The target was a DUF5983 family protein from Marinobacter. Its site spanned helices and loops, with many acidic side chains among a few hydrophobic and aromatic ones.

Target sequence: MTMTQETATTHTSQVPAFAGIGKVAETYQVLAVSTGHISEQDNLLLLEAANDPDETMVMGRKTGYFIKLYADDTPLNYRHGHSEALKRLIRLALEAGFQMIELDADASMIDGLDVFDW

The starting minibinder, 94 residues long: SAQLDRIVETVRRLLVELDPSVAASDDEAEPVSFNRLVSLYMRAAHTRDAAKKIAALHKLLSRFVNFVEAQRSELDDEFIDEVLELYDEVSALQ

Modelled complex:
């Protein structure tokens, strides 16, 4: 017996067919690393940025920060005033194809990156 | 639109050309102020809806005008004029 599934589409409020969440092209790959890889001055600047309502690249939370990166504007991803350690981390993340860095106090350290005690 | 794409490209070039140390010579370095301009640019450049992109560009250029006016003695007049012309152009699109 064949159960005909009449189109659930009906009337004027019809939602377009969805191709599947797994085919959405706009996604972000995030690199999660410890806040131990940024300097104390980096942390102060990120905290100030996270509290700025016009800041759209830095978002704060209790355990750290997210930094949104844009591959097509690479020269502008390097935040002014930050340590060479953070700028190097940003460069490495971009080169590896990440669109975001999560700096989290509870995240793992990565061998080969600078380490700061603050 | 081609107009909005050109405006975005021009702002990107101006931000890349801007030397924050030169722009801050009288008013102390303001890393947050330059980083704020970059954040606003990134939002505008990556906003797809035309009306929202125009609004984002207007906010960005308002801040950029304030930034270059505060540093007028340290910046080339041609640079400042270009920022002002972009601001006027975007304001007319509002």
């Amino acid at each position: 017996m064949t159960m005909t599934q009449e189109t659930a589409t009906t009337h004027t409020s019809q939602v377009p067919a969805f191709a599947g969440i797994g085919k959405v092209a706009e996604t972000y790959q995030v690199l999660a690393v410890s806040t131990g890889h940024i300097s104390e001055q980096d942390n102060l600047l990120l905290l100030e940025a996270a509290n700025d309502p016009d800041e759209t690249m830095v978002m704060g939370r209790k355990t750290g920060y997210f930094i949104k990166l844009y591959a097509d504007d690479t020269p502008l991803n390097y935040r002014h005033g930050h340590s060479e350690a953070l700028k190097r981390l940003i460069r490495l993340a971009l080169e590896a194809g990440f669109q975001m860095i999560e700096l989290d106090a509870d995240a793992s350290m990565i061998d080969g990156l600078d380490v700061f005690d603050w | 639109s081609a107009q909005l794409d050109r405006i975005v490209e021009t702002v990107r070039r101006l931000l890349v050309e801007l030397d924050p140390s030169v722009a801050a010579s009288d008013d102390e370095a303001e890393p947050v102020s330059f980083n704020r301009l970059v954040s606003l640019y990134m939002r505008a450049a990556h906003t797809r809806d035309a009306a929202k992109k125009i609004a984002a560009l207007h906010k960005l250029l308002s801040r950029f005008v304030n930034f270059v006016e505060a540093q007028r003695s340290e910046l080339d007049d041609e640079f400042i004029d270009e920022v002002l012309e972009l601001y006027d152009e975007v304001s007319a699109l509002q």

All structures and outcomes here were computed, and none was measured in an experiment. Every change was made on the binder.

From what the model said, changing Met42 to Gln likely diminished binding greatly. This helix 2 methionine had nestled against the target's Met57, Tyr70, Asp73 and Leu76, and the mutant could not be placed reliably. A polar amide presumably suited that largely hydrophobic patch poorly. The starting design remained the current lead.

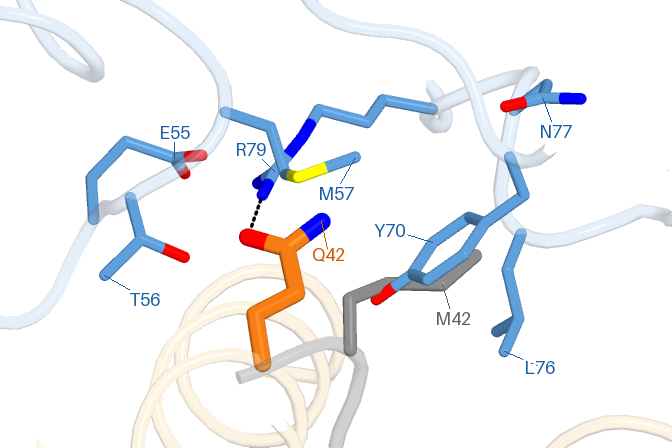
Met42 to Gln near target Met57, Tyr70 and Leu76, with the old side chain gray, the new one orange and target residues blue. The close-ups each come from a single predicted structure, whose polar contacts are dashed; the description keeps to bonds found in a majority of the models.

Modeling suggested that, upon changing Arg12 to Glu and Arg43 to Asp, the binder gained affinity. On helix 1, position 12 traded a salt bridge with target Asp73 for a hydrogen bond to Thr74 and contact with Leu76. Position 43, on helix 2, stayed against target Thr56. Less positive charge might seem unhelpful at an acidic site, but local fit may have mattered more. Neither change was tested alone, and both were kept.

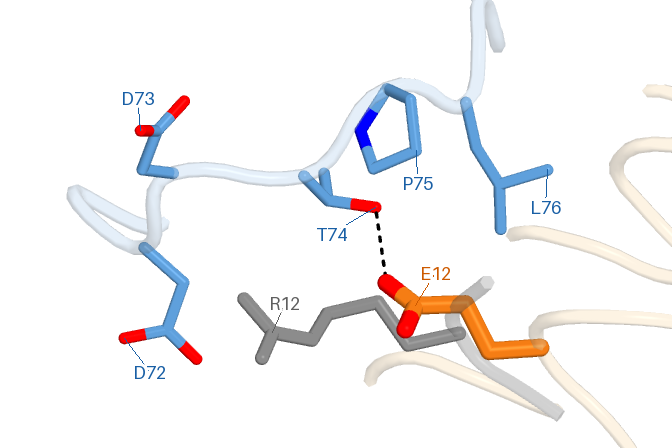
Arg12 to Glu beside target Asp73, Thr74 and Leu76.

The short version for His46 to Tyr: likely worse binding. Either ring on helix 2 reached target Tyr70, but only histidine hydrogen-bonded to Asp72, which probably accounted for some of the difference. Binder Arg63 also lost a salt bridge to target Asp52. Histidine stayed.

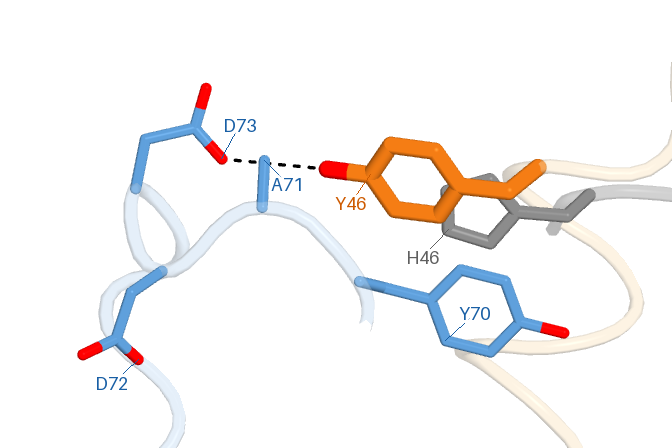
His46 to Tyr beside target Tyr70 and Asp72.

With Pro31 changed to Lys, predicted target engagement improved over the current lead, and the change was kept. Both residues rested against target His80, where binder Val22 replaced Pro20 as a neighbor. Lysine formed no salt bridge, so the contacts offered little explanation, though removing proline may have let the start of helix 2 settle differently.

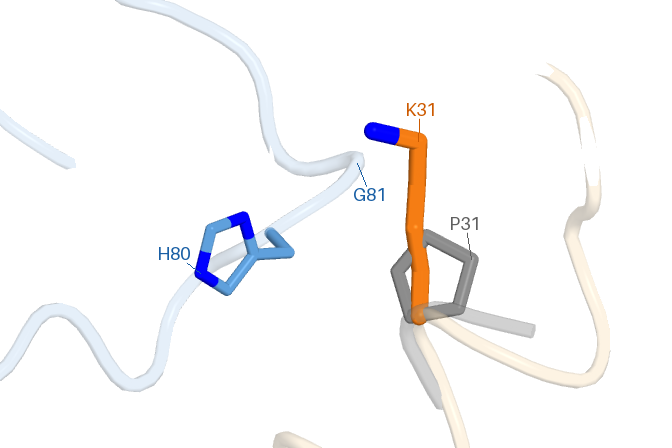
Pro31 to Lys near target His80 and Gly81.

The Arg36 to Thr mutant had higher predicted affinity and became the current lead. Arginine had reached from helix 2 to form salt bridges with target Asp52 and Glu55. Threonine instead lay against Asp54 and Glu55, hydrogen-bonding to the latter. Binder Val32 also picked up target Leu45 and Ala49, and binder Asn35 reached target Tyr78, suggesting that the shorter side chain let the helix sit closer.

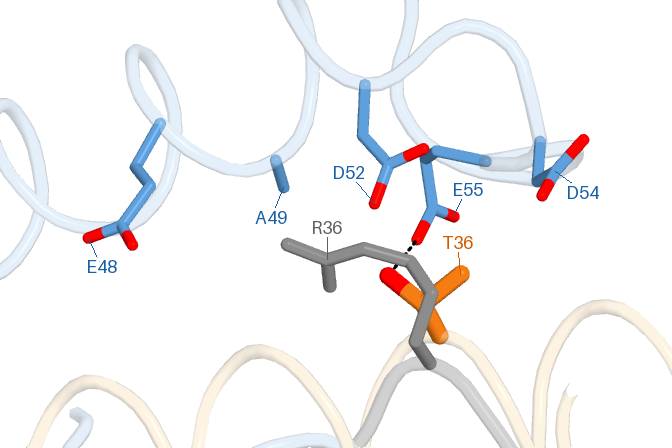
Arg36 to Thr among target Asp52, Asp54 and Glu55.

For predicted binding, combining Thr36 to Tyr, Val38 to Phe and Tyr41 to Ile was very harmful, and the set was dropped. Thr36 had bonded to target Glu55, while the other two had touched target Leu76. No dependable complex emerged. Two new aromatic rings may have crowded helix 2's binding face, but no single change could be blamed.

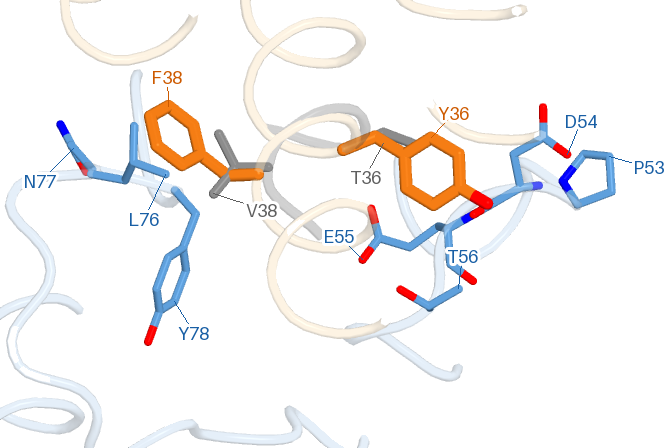
Thr36 to Tyr and Val38 to Phe, laid onto the earlier pose near target Glu55 and Leu76.

According to the model, Val16 to Ile, Thr36 to Asn and Arg48 to His together likely had little effect on binding. Ile16 still met target Pro75 and Leu76, and Asn36 preserved the hydrogen bond to target Glu55. Loop residue 48 gave up its salt bridge to target Glu26, hinting that this pairing was dispensable. None was carried forward.

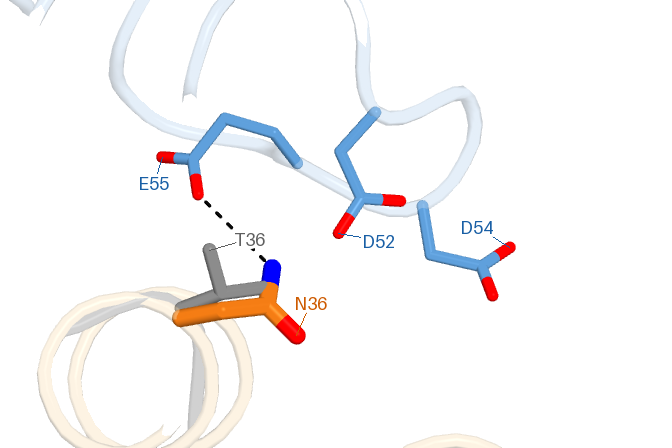
Thr36 to Asn near target Asp54 and Glu55.

Modeling suggested that, after changing Met42 to Leu, the binder retained its affinity. Leucine held on to target Met57 and Tyr70 and exchanged Asp72 for Tyr78. Compared with glutamine, this pointed to a need for hydrophobic character. Binder His46 lost its bond to target Asp72, so that bond was apparently not always essential. Methionine stayed.

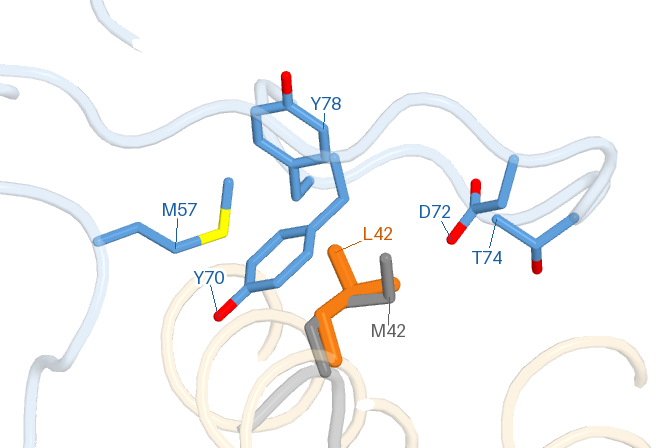
Met42 to Leu among target Met57, Tyr70 and Tyr78.

The short version for Glu12 to Leu, Ser39 to Leu and Arg48 to Met: likely far worse binding, so none was kept. Ser39, midway along helix 2, had hydrogen-bonded to target Glu55 and, through its backbone, Thr56. The other two had made polar contacts with target Thr74 and Glu26. Hydrophobic side chains could not supply such bonds, but without a trustworthy pose the cause remained uncertain.

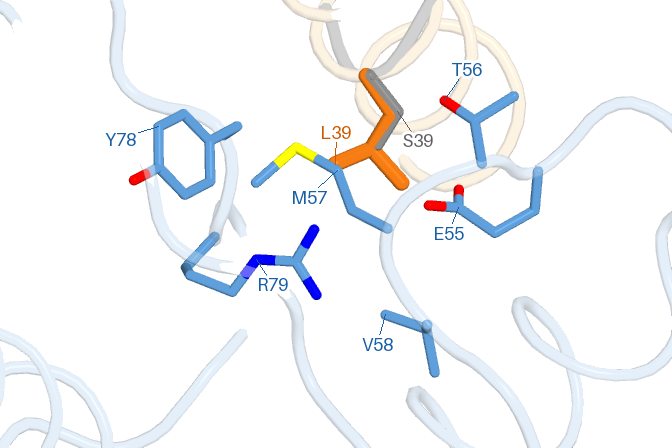
Ser39 to Leu, laid onto the earlier pose near target Glu55, Thr56 and Met57.

With Glu28 changed to Leu, computed engagement was comparable to the current lead, which stood. Either side chain at this loop position only grazed target Gln41 and Leu45, probably too lightly for its chemistry to matter.

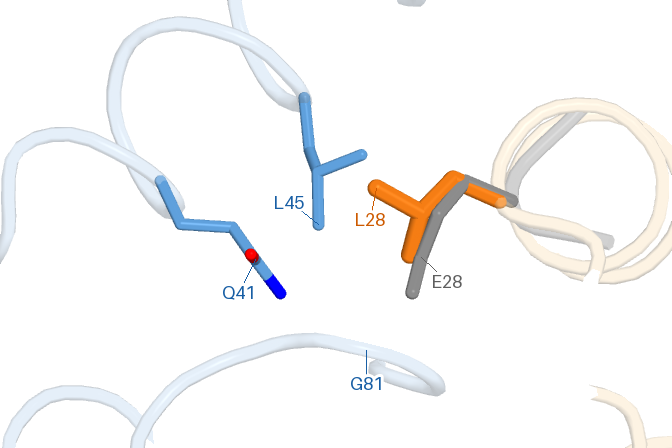
Glu28 to Leu near target Gln41, Leu45 and Gly81.

The mutant combining Lys31 to Tyr, Ser39 to Asn and His46 to Leu had much lower predicted affinity and was discarded. Tyr31 still touched target His80, and Asn39 still bonded to target Glu55. However, the backbone bond from position 39 to target Thr56 disappeared, as did the bond from 46 to target Asp72. New contacts from binder Asp43, including a salt bridge to target Lys68, apparently did not compensate.

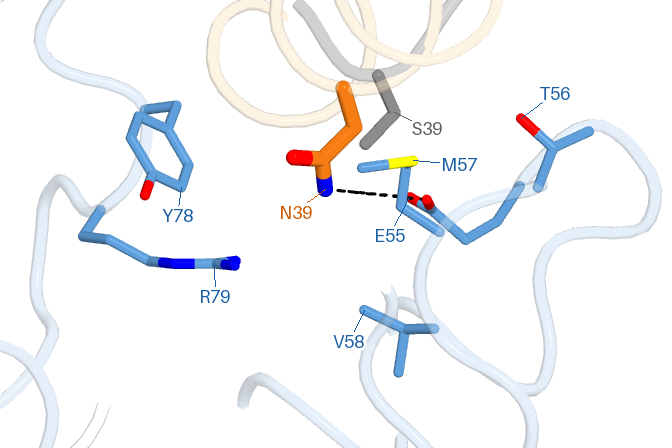
Ser39 to Asn beside target Glu55, Thr56 and Met57.

For predicted binding, Ser62 to Thr was inconsequential, and serine stayed. Neither residue at this helix 3 position made lasting contact with the target. Nearby, binder Lys59 lost its salt bridge to target Asp54 at no evident cost.

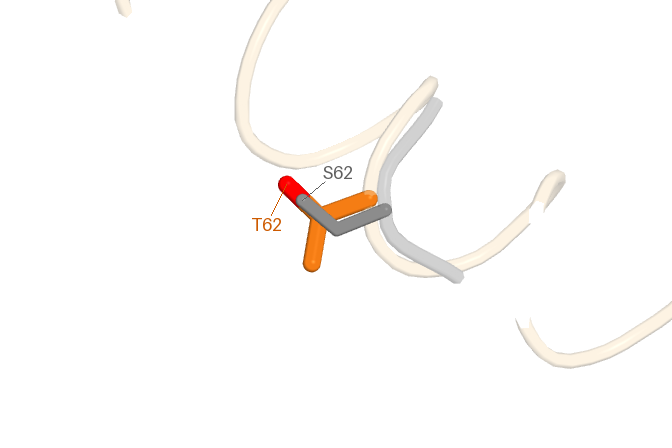
Ser62 to Thr, with no target residue close enough to draw.

From what the model said, Glu12 to Arg, Leu15 to Gln and Lys59 to Trp likely weakened binding severely. The original residues had contacted the target at Thr74, Leu76 and Asp54, and the mutant found no convincing placement. Making Leu15 polar may have spoiled the hydrophobic cover over target Leu76, while tryptophan could not replace lysine's salt bridge. Their effects were not separated, and all three changes were dropped.

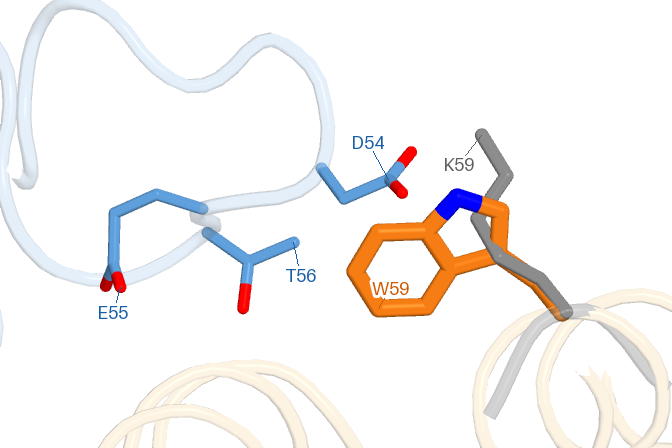
Lys59 to Trp, laid onto the earlier pose near target Asp54.

Modeling suggested that, upon changing Ser39 to Trp, the binder lost much of its affinity. The large ring touched target Ala49, Glu55, Met57, Val58 and Arg79, but the hydrogen bonds to Glu55 and Thr56 were gone. Consistent with the mutants carrying leucine or asparagine here, this spot seemed to need something both small and polar. Serine stayed.

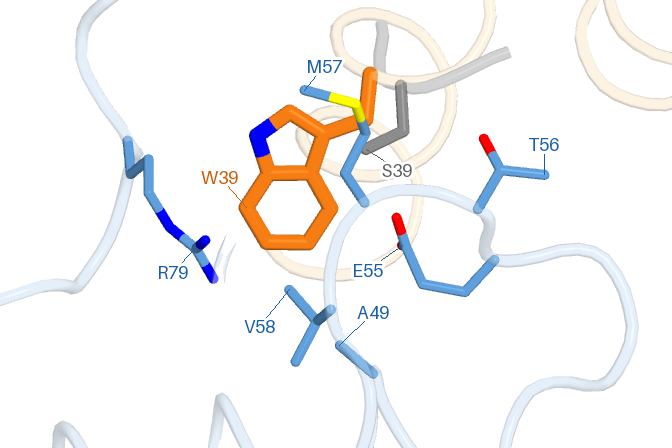
Ser39 to Trp among target Glu55, Met57 and Arg79.

The short version for Asn35 to Ser with Met42 to Val: likely much worse binding, so neither was kept. On helix 2, position 35 let go of target Arg79 and His80, moving its hydrogen bond from the backbone of His80 to that of Tyr78. Val42 touched the same target residues as the tolerated leucine. Either the shifted bond or valine's short, branched shape could have been responsible.

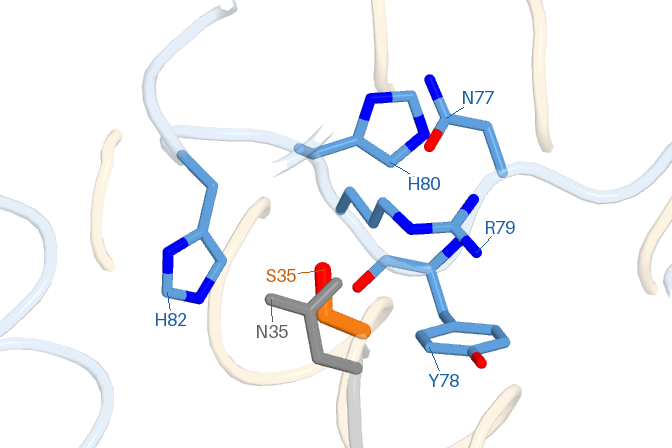
Asn35 to Ser beside target Tyr78, Arg79 and His80.

With Val16 to Leu, Leu37 to Val and Leu75 to Val, predicted engagement improved, and all three entered the current lead. Leu16 stayed against target Pro75 and Leu76, while binder positions 37 (helix 2) and 75 (a loop) had no persistent target contact before or after. Binder Asp19 and Met42 gained contact with target Leu76, and binder Ser39 bonded to target Arg79, although binder Glu12 lost its contacts. Subtle repacking was a plausible cause, with no single change isolated.

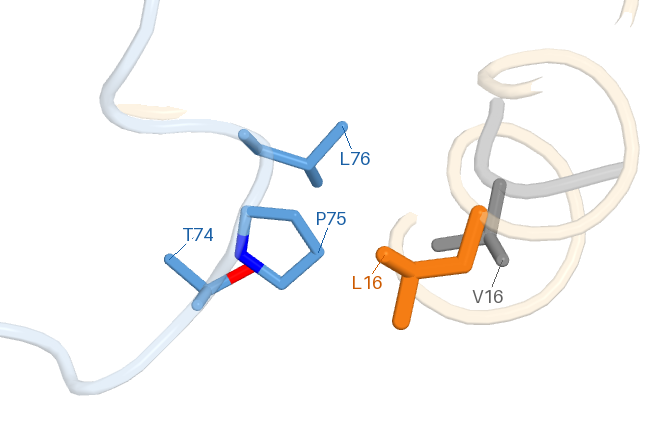
Val16 to Leu beside target Pro75 and Leu76.

The mutant pairing Val32 to Ala with Asp43 to Lys had far lower predicted affinity and was set aside. On helix 2, Val32 had leaned on target Glu48, while Asp43 had only skimmed target Thr56 and Tyr70. The binder now sat differently, with Ala32 brushing target Leu44 and Lys43 against target Ala105. Lost packing or the reversed charge may have disfavored the earlier arrangement.

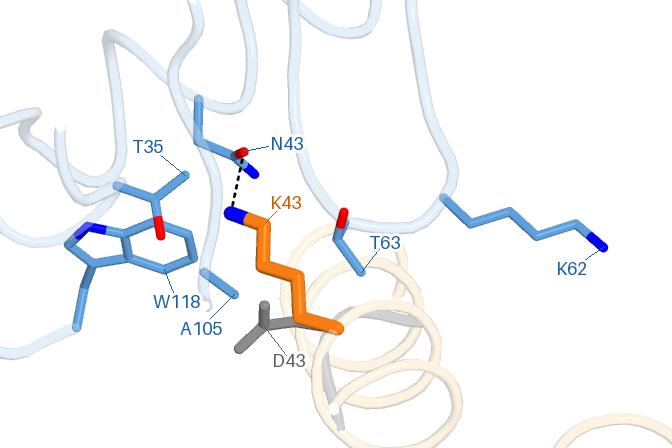
Asp43 to Lys, with the old binder laid onto the new pose near target Lys62, Ala105 and Trp118.

The best design overall carried Arg12 to Glu, Val16 to Leu, Pro31 to Lys, Arg36 to Thr, Leu37 to Val, Arg43 to Asp and Leu75 to Val. It was predicted to bind far better than the start, with a confidently modeled interface.

Final sequence: SAQLDRIVETVERLLLELDPSVAASDDEAEKVSFNTVVSLYMDAAHTRDAAKKIAALHKLLSRFVNFVEAQRSEVDDEFIDEVLELYDEVSALQ

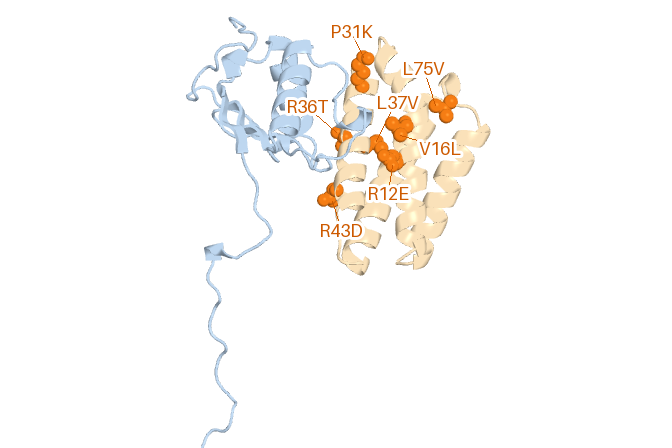
The final complex, with the target pale blue, the binder pale orange and side chains that differ from the start as orange spheres.

The predictions favored an interface carried by binder helix 2. That meant methionine or leucine at 42 against target Met57 and Tyr70, a small serine at 39 and a compact hydrogen-bonding residue at 36 by target Glu55, and histidine at 46 by target Tyr70 and Asp72. Asparagine at 35, bonded to the backbone of target His80, probably belonged too. Binder Leu15, Leu16, Phe34, Val38 and Tyr41 gave target Leu76 hydrophobic surroundings, while the positive Lys59 and Arg63 on helix 3 paired with target Asp54.

The predictions disfavored bulk at 39, a polar amide at 42, tyrosine at 46 and arginine at 36. Even on this acidic surface, they tended to reward close fit and well-placed hydrogen bonds over extra salt bridges.